# Side-chain swaps in a minibinder for an ArsR family regulator

Our starting design is a 70-residue, four-helix minibinder that lays its first helix across a DNA-binding transcriptional regulator of the ArsR family, from the Terrabacteria group. No experiment stands behind the structures or binding outcomes here; all are computed predictions.

Target: MHRHPLSFPPNPADLAHVSGLFQALADPTRLTLLLALQDGEHAVGELTGLLDQPQSTVSRHLGVLRHAGLVIPRRNGPRVQYRLADSHLVGLLTQAFSHAQHHRLGLPGHSAHNQNADTANTGEAS

Starting design: SRLLENILYFVLDYEDEEKLAKDFAKFFGLSAEQVEKAINALIEGIKGEDPEAAEKLQEAKEAILKYYAQ

The two are predicted to dock like this:
Amino acid sequence: MHRHPLSFPPNPADLAHVSGLFQALADPTRLTLLLALQDGEHAVGELTGLLDQPQSTVSRHLGVLRHAGLVIPRRNGPRVQYRLADSHLVGLLTQAFSHAQHHRLGLPGHSAHNQNADTANTGEAS
Amino acid sequence: SRLLENILYFVLDYEDEEKLAKDFAKFFGLSAEQVEKAINALIEGIKGEDPEAAEKLQEAKEAILKYYAQ
Repeated sequence: MHRHPLSFPPNPADLAHVSGLFQALADPTRLTLLLALQDGEHAVGELTGLLDQPQSTVSRHLGVLRHAGLVIPRRNGPRVQYRLADSHLVGLLTQAFSHAQHHRLGLPGHSAHNQNADTANTGEAS
Repeated sequence: SRLLENILYFVLDYEDEEKLAKDFAKFFGLSAEQVEKAINALIEGIKGEDPEAAEKLQEAKEAILKYYAQ
């Protein structure tokens, strides 16, 4: 009763958009790129170093993320820096990685112990 | 187009023109004619609003075509 479930049936255009979004997320290199961008903007050279990947590979994955609307390029003079498109993406990634961590460590789920939906951000659940 | 956007940001991502030219040739697999046509289209589309990006695209085109001529 206090939960606000997502609409059903979903809007078909929204469903298609969300499906494309998850397709863009379904790659370990792209997930790692998004995590590297959590703390702010980075140029490709910095991301290449953080991921230990060839620059052409990082540029390609950033293209996929840019096309999906997950990262935004910004020119600063002759350089381009990339940032996450919005804060909702951080929340999504935090929940996904929190679930993965709890699975790996054998921890119980938090939904049964956290009935205060207003305080159910990913930082508290971890 | 998607290809032109990918070329644009691939070029802008690089600071080193020699590294750019080498990686570009391997990554895109375009002929010299296709490279010139694509980058000229990008320059025409952006030069009025971002002359610095247009200049970088011009320099990149020259470096890439020089690499092809080796």

Along that helix, the binder's Arg2 meets target His67, while its Glu5, Asn6 and Tyr9 gather around target Arg66. Binder Phe10, Asp13 and Tyr14 face the target helix bearing Gln55, Ser56 and Ser59, and binder Leu12 rests on the target's strands. Each variant is made from the best design so far, called the reference, and compared with it.

1. True or false: F10Q changes binding very little. False; predicted binding deteriorates sharply. Binder Phe10 lies against target Ser56 and Ser59, and with glutamine there, no reliable bound structure emerges. A flexible, polar side chain probably cannot replace the broad face of the ring.

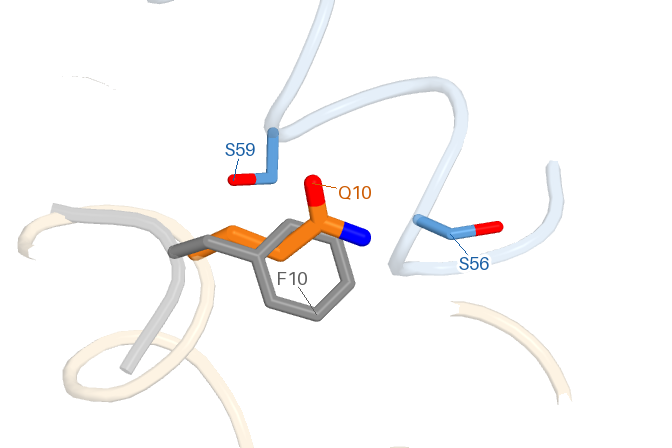
F10Q beside target Ser56 and Ser59, with the old side chain gray, the new one orange and target residues blue. Dashes in these pictures mark polar contacts in a single prediction; the text follows the consensus of the predictions, so the two can differ.

2. Is R2I + D13N + F27V a neutral change? No, it is predicted to be highly detrimental. In the reference, binder Arg2 hydrogen-bonds to target His67, binder Asp13 to target Ser59 and Tyr82, and binder Phe27 leans on target Arg60. The variant cannot be placed with confidence, and with three swaps together we cannot assign blame.

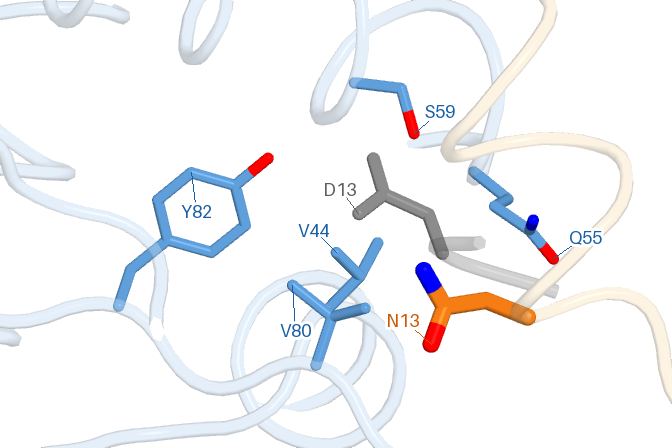
D13N among target Val44, Gln55, Ser59 and Tyr82.

3. Does E15F give better affinity than the reference has? No, predicted affinity is about equal, so the reference stays. Binder Glu15, in a loop, forms a salt bridge with target Arg79, and phenylalanine rests against that same arginine. Either the contacts are worth about the same, or neither matters much.

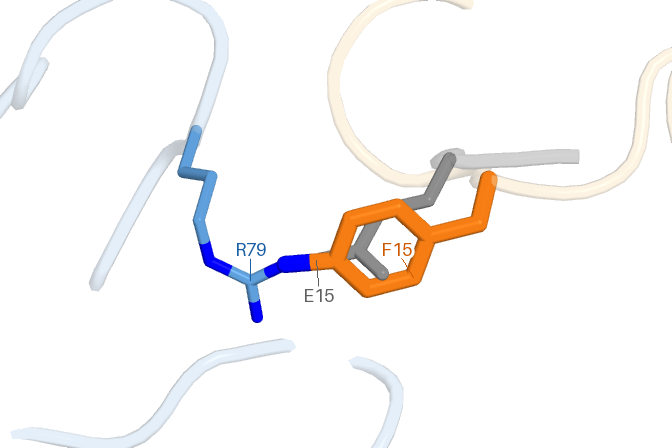
E15F next to target Arg79.

4. What's the verdict on L12S? Unfavourable, with weaker predicted binding. Binder Leu12 nestles against target Arg75 and Val80, whereas the serine variant has no dependable pose. Small and polar, serine presumably leaves the valine and the arginine's hydrocarbon stem uncovered.

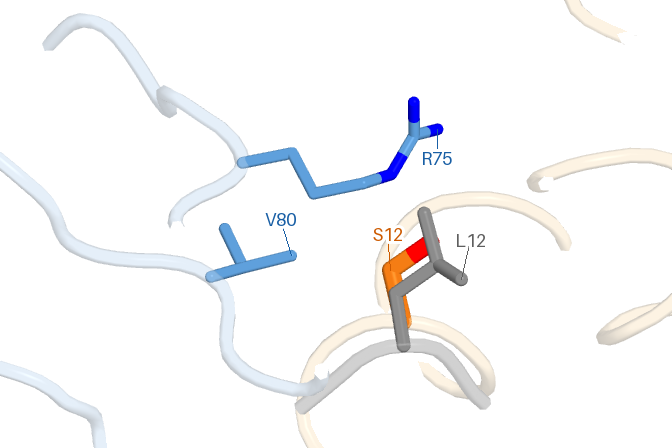
L12S with target Arg75 and Val80.

5. Would A38H give the target a stronger partner? Yes, a stronger one is predicted, and it becomes the reference. Position 38 lies in the binder's third helix, where neither alanine nor histidine keeps a steady hold on the target. The contacts do not explain this gain.

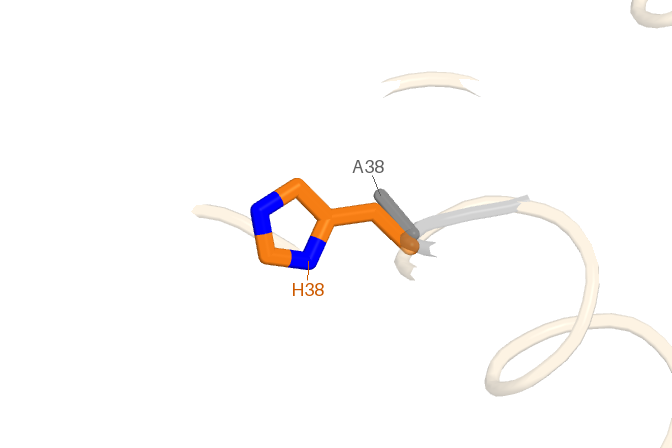
A38H, with no target residue near enough to draw.

6. True or false: E5Y + Y14Q + E52K leaves binding much as it was. False; computed binding falls steeply. Beforehand, binder Glu5 pairs with target Arg66, binder Tyr14 touches target Gln55 and hydrogen-bonds to the target's Ser56 backbone, and binder Glu52 meets target Gly77. Afterwards, the pose is uncertain. Removing two acids near an arginine-rich surface could hurt, as could losing the Tyr14 ring, but we cannot separate these effects.

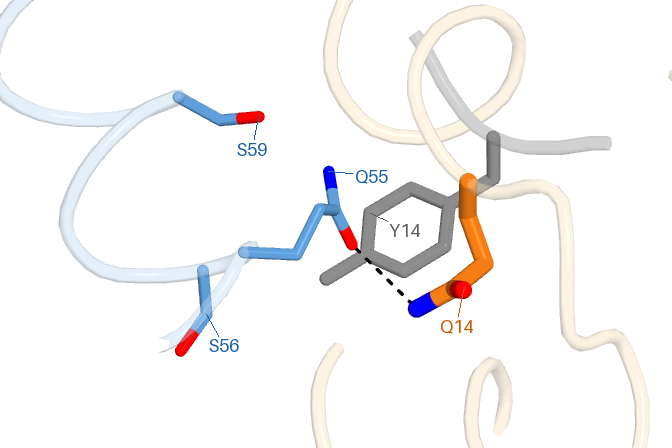
Y14Q near target Gln55, Ser56 and Ser59.

7. Is D13E neutral as far as binding goes? No, it is predicted to be beneficial, and we carry it forward. Like aspartate, binder Glu13 touches target Val44, hydrogen-bonds to target Ser59 and Tyr82, and makes a backbone hydrogen bond with target Gln55. It also presses against target Val80 and Tyr82, while binder Glu49 gains a salt bridge to target Arg75. One extra methylene seems to seat the same charge more snugly.

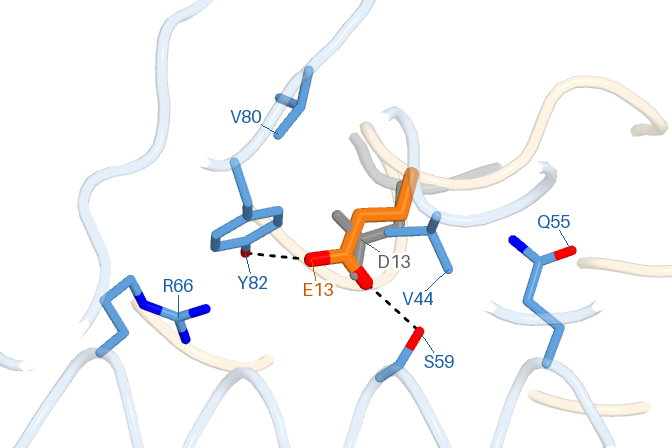
D13E amid target Val44, Gln55, Ser59, Val80 and Tyr82.

8. Does N6D + F27V + D50S improve on the reference's affinity? Yes, modelled affinity is better, and all three swaps join the reference. At binder position 6, a hydrogen bond to target Arg66 becomes a salt bridge, and the bond to target His67 remains. Binder Val27 still meets target Arg60, and Ser50, like the aspartate it replaces, only grazes the target.

Elsewhere, binder Ala53 gains contact with target Pro78, while the binder's Tyr9, Glu13 and Lys56 lose their links to target Arg75, Val80 and Pro78, respectively. The new salt bridge is a tempting explanation, but this variant does not isolate it.

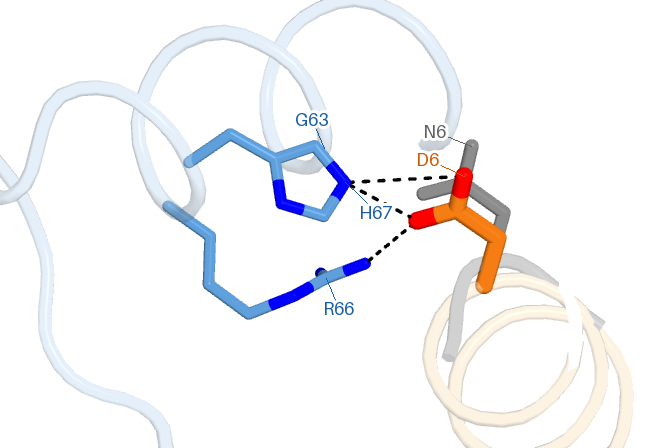
N6D alongside target Gly63, Arg66 and His67.

9. What should we make of R2K + E13W + I46A? It is very unfavourable, with far weaker predicted binding. No trustworthy pose remains. Tryptophan puts a bulky, uncharged ring where binder Glu13 bonds to target Ser59 and Tyr82, which makes it a plausible culprit. But the other swaps alter the binder residues touching target His67 and Arg75, and may contribute.

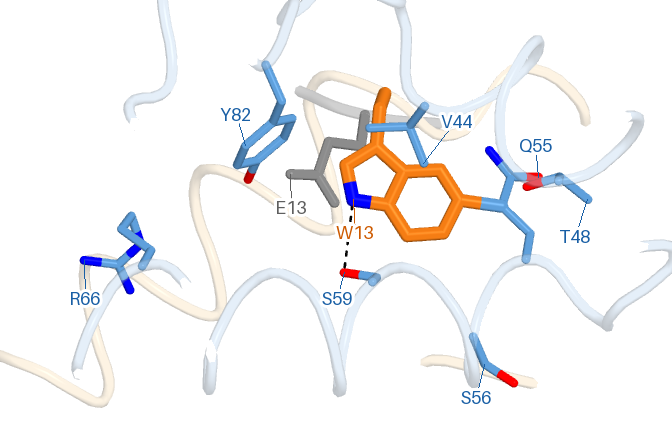
E13W with target residues including Val44, Gln55, Ser59 and Tyr82.

10. Would E49Q make the binder a stronger partner? No, it is expected to be a weaker one. Glu49, in the binder's third helix, has a salt bridge to target Arg75, which glutamine reduces to a hydrogen bond. At target Pro78, binder Lys56 regains a hydrogen bond and binder Ala53 loses contact. Since glutamine and glutamate are similar in size, charge is the likely difference.

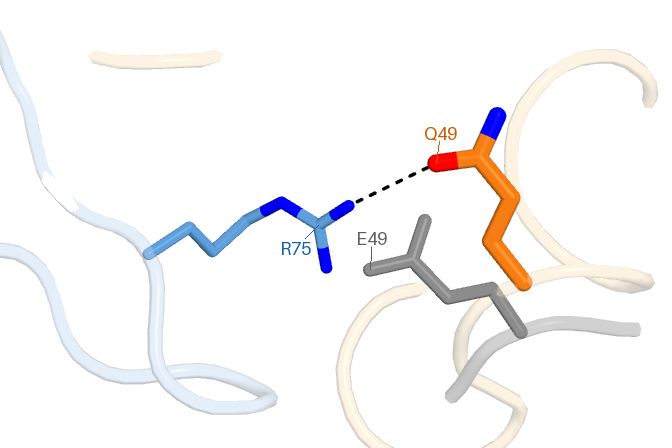
E49Q facing target Arg75.

11. True or false: E13Q makes little difference to binding. False; predicted binding deteriorates greatly. Yet binder Gln13 keeps the same contacts with target Val44, Gln55, Ser59 and Tyr82, so these alone do not explain the drop. Perhaps the carboxylate accepts stronger hydrogen bonds than the amide and better complements this positively charged face.

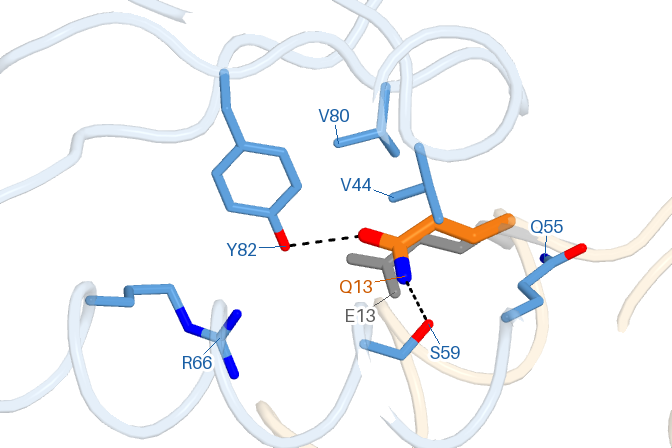
E13Q among target Val44, Gln55, Ser59, Arg66 and Tyr82.

12. Is R2I on its own a neutral change? Yes, roughly neutral in the prediction, and the reference keeps Arg2. Isoleucine lies against target His67 as arginine does, suggesting that this contact needs no charge. Elsewhere, binder Lys56 gains a hydrogen bond to the backbone of target Pro78, while binder Leu12 and Ala53 slip off target Val80 and Pro78, respectively.

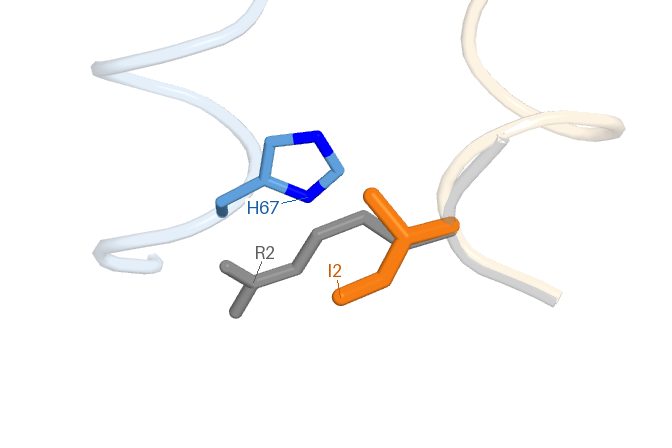
R2I beside target His67.

13. Does E13K bring better affinity? No, computed affinity is far poorer, and the binder finds no convincing placement. Lysine reverses the charge of binder Glu13 and cannot accept hydrogen bonds from target Ser59 and Tyr82, which fits the idea that this site wants an acid.

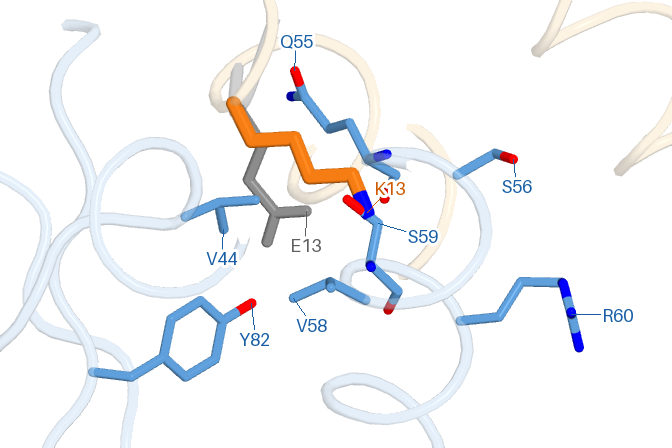
E13K laid onto the earlier design's pose, near target Val44, Gln55, Ser59 and Tyr82.

14. What's the verdict on Y9R? Strongly unfavourable, with much weaker modelled binding. Binder Tyr9 spreads over target Arg66, Pro73 and Val80; with arginine, the complex is poorly defined. The swap probably costs twice, removing a ring from a partly nonpolar patch and bringing positive charge close to target Arg66.

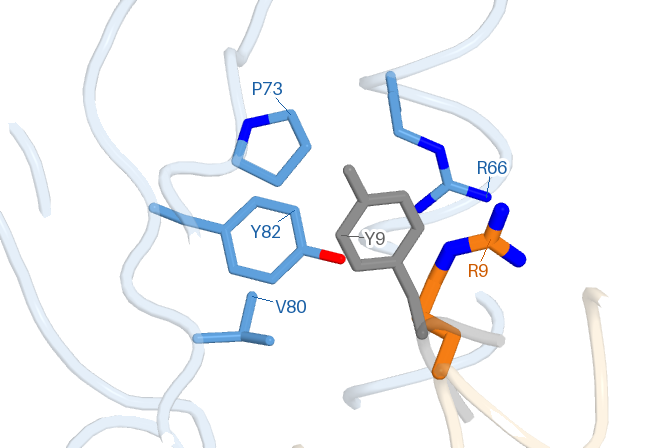
Y9R with target Arg66, Pro73, Val80 and Tyr82.

15. Could A53Y offer the target a stronger partner? No, a weaker one is predicted. Ala53, in the binder's fourth helix, touches target Pro78. Tyrosine instead reaches target Arg75 and Gly77, hydrogen-bonding to the glycine's backbone. The binder's Asp6 and Glu15 also gain contacts, but its Leu12 and Glu52 leave target Pro78 and its Ile46 leaves target Arg75. The larger ring appears to disturb more than it adds.

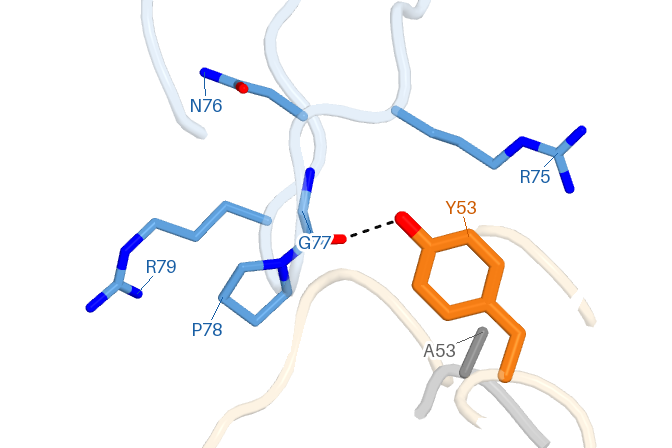
A53Y beside the target stretch from Arg75 to Arg79.

16. True or false: E13R scarcely changes binding. False; predicted binding is far worse, with no credible pose. Arginine is a good hydrogen-bond donor, but binder Glu13 offers target Ser59 and Tyr82 a negatively charged acceptor. The reversed charge, and perhaps the added length, seems a poor match.

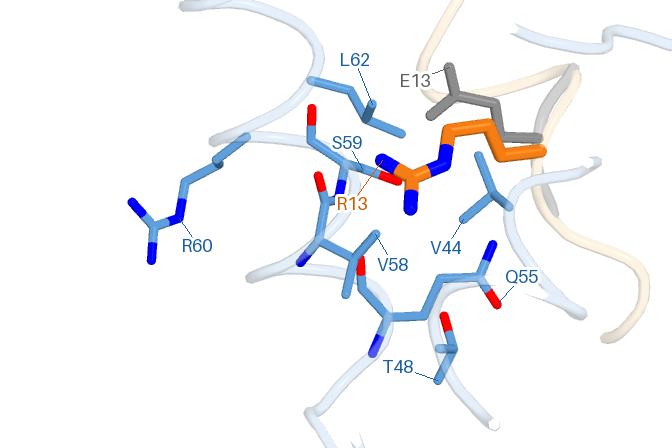
E13R laid onto the earlier design's pose, near target Val44, Gln55, Ser59 and Arg60.

17. Is E52F neutral for binding? No, it is computed to be detrimental. Binder Glu52 touches target Pro78 and forms a salt bridge with target Arg79. Phenylalanine covers target Gly77 and Pro78 but gives up the bridge, while binder Leu12 and Ala53 lose target Pro78 and binder Ile46 loses target Arg75. Both lost charge and added bulk may count.

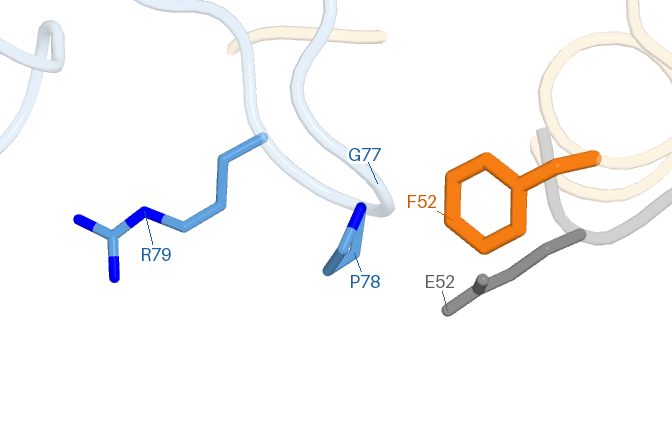
E52F with target Gly77, Pro78 and Arg79.

The best design overall is variant 8, which carries N6D + D13E + F27V + A38H + D50S. It is predicted to bind far better than the start, with a confidently modelled interface.

Final design: SRLLEDILYFVLEYEDEEKLAKDFAKVFGLSAEQVEKHINALIEGIKGESPEAAEKLQEAKEAILKYYAQ

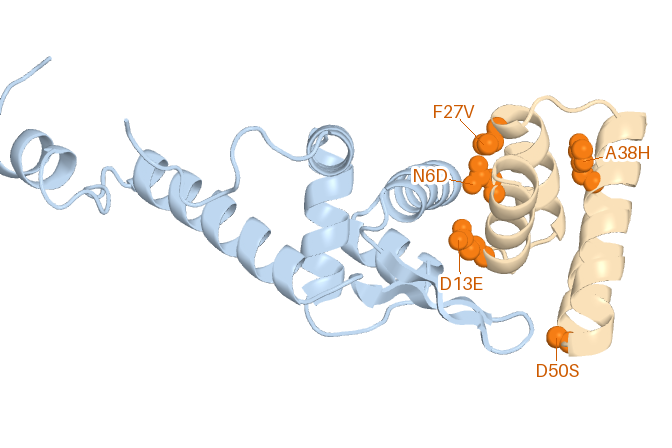
The whole final complex, with the target pale blue, the binder pale orange and side chains that differ from the start as orange spheres.

So what does this target want from a binder? The predictions favour an interface carried by the first helix, with an acid at position 13 facing target Ser59 and Tyr82. Glutamate does better there than aspartate, and glutamine, lysine and arginine do far worse. Around it, they favour aromatic rings at binder positions 9 and 10 and a hydrophobic side chain at 12.

They also favour acids opposite the target's arginines: binder Glu49 for target Arg75, binder Glu52 for target Arg79 and, less certainly, binder Glu5 and Asp6 for target Arg66. Those last two, like the binder's Tyr14, Val27, Ile46 and Ser50, are tested only in combinations. Binder His38 helps for reasons unknown, and positions 2 and 15 each tolerate the hydrophobic swap tried. On these predictions, avoid positive charge at binder positions 9 and 13, polar replacements at 10 and 12, and bulky rings at 52 and 53, beside the target's Gly77–Pro78 loop.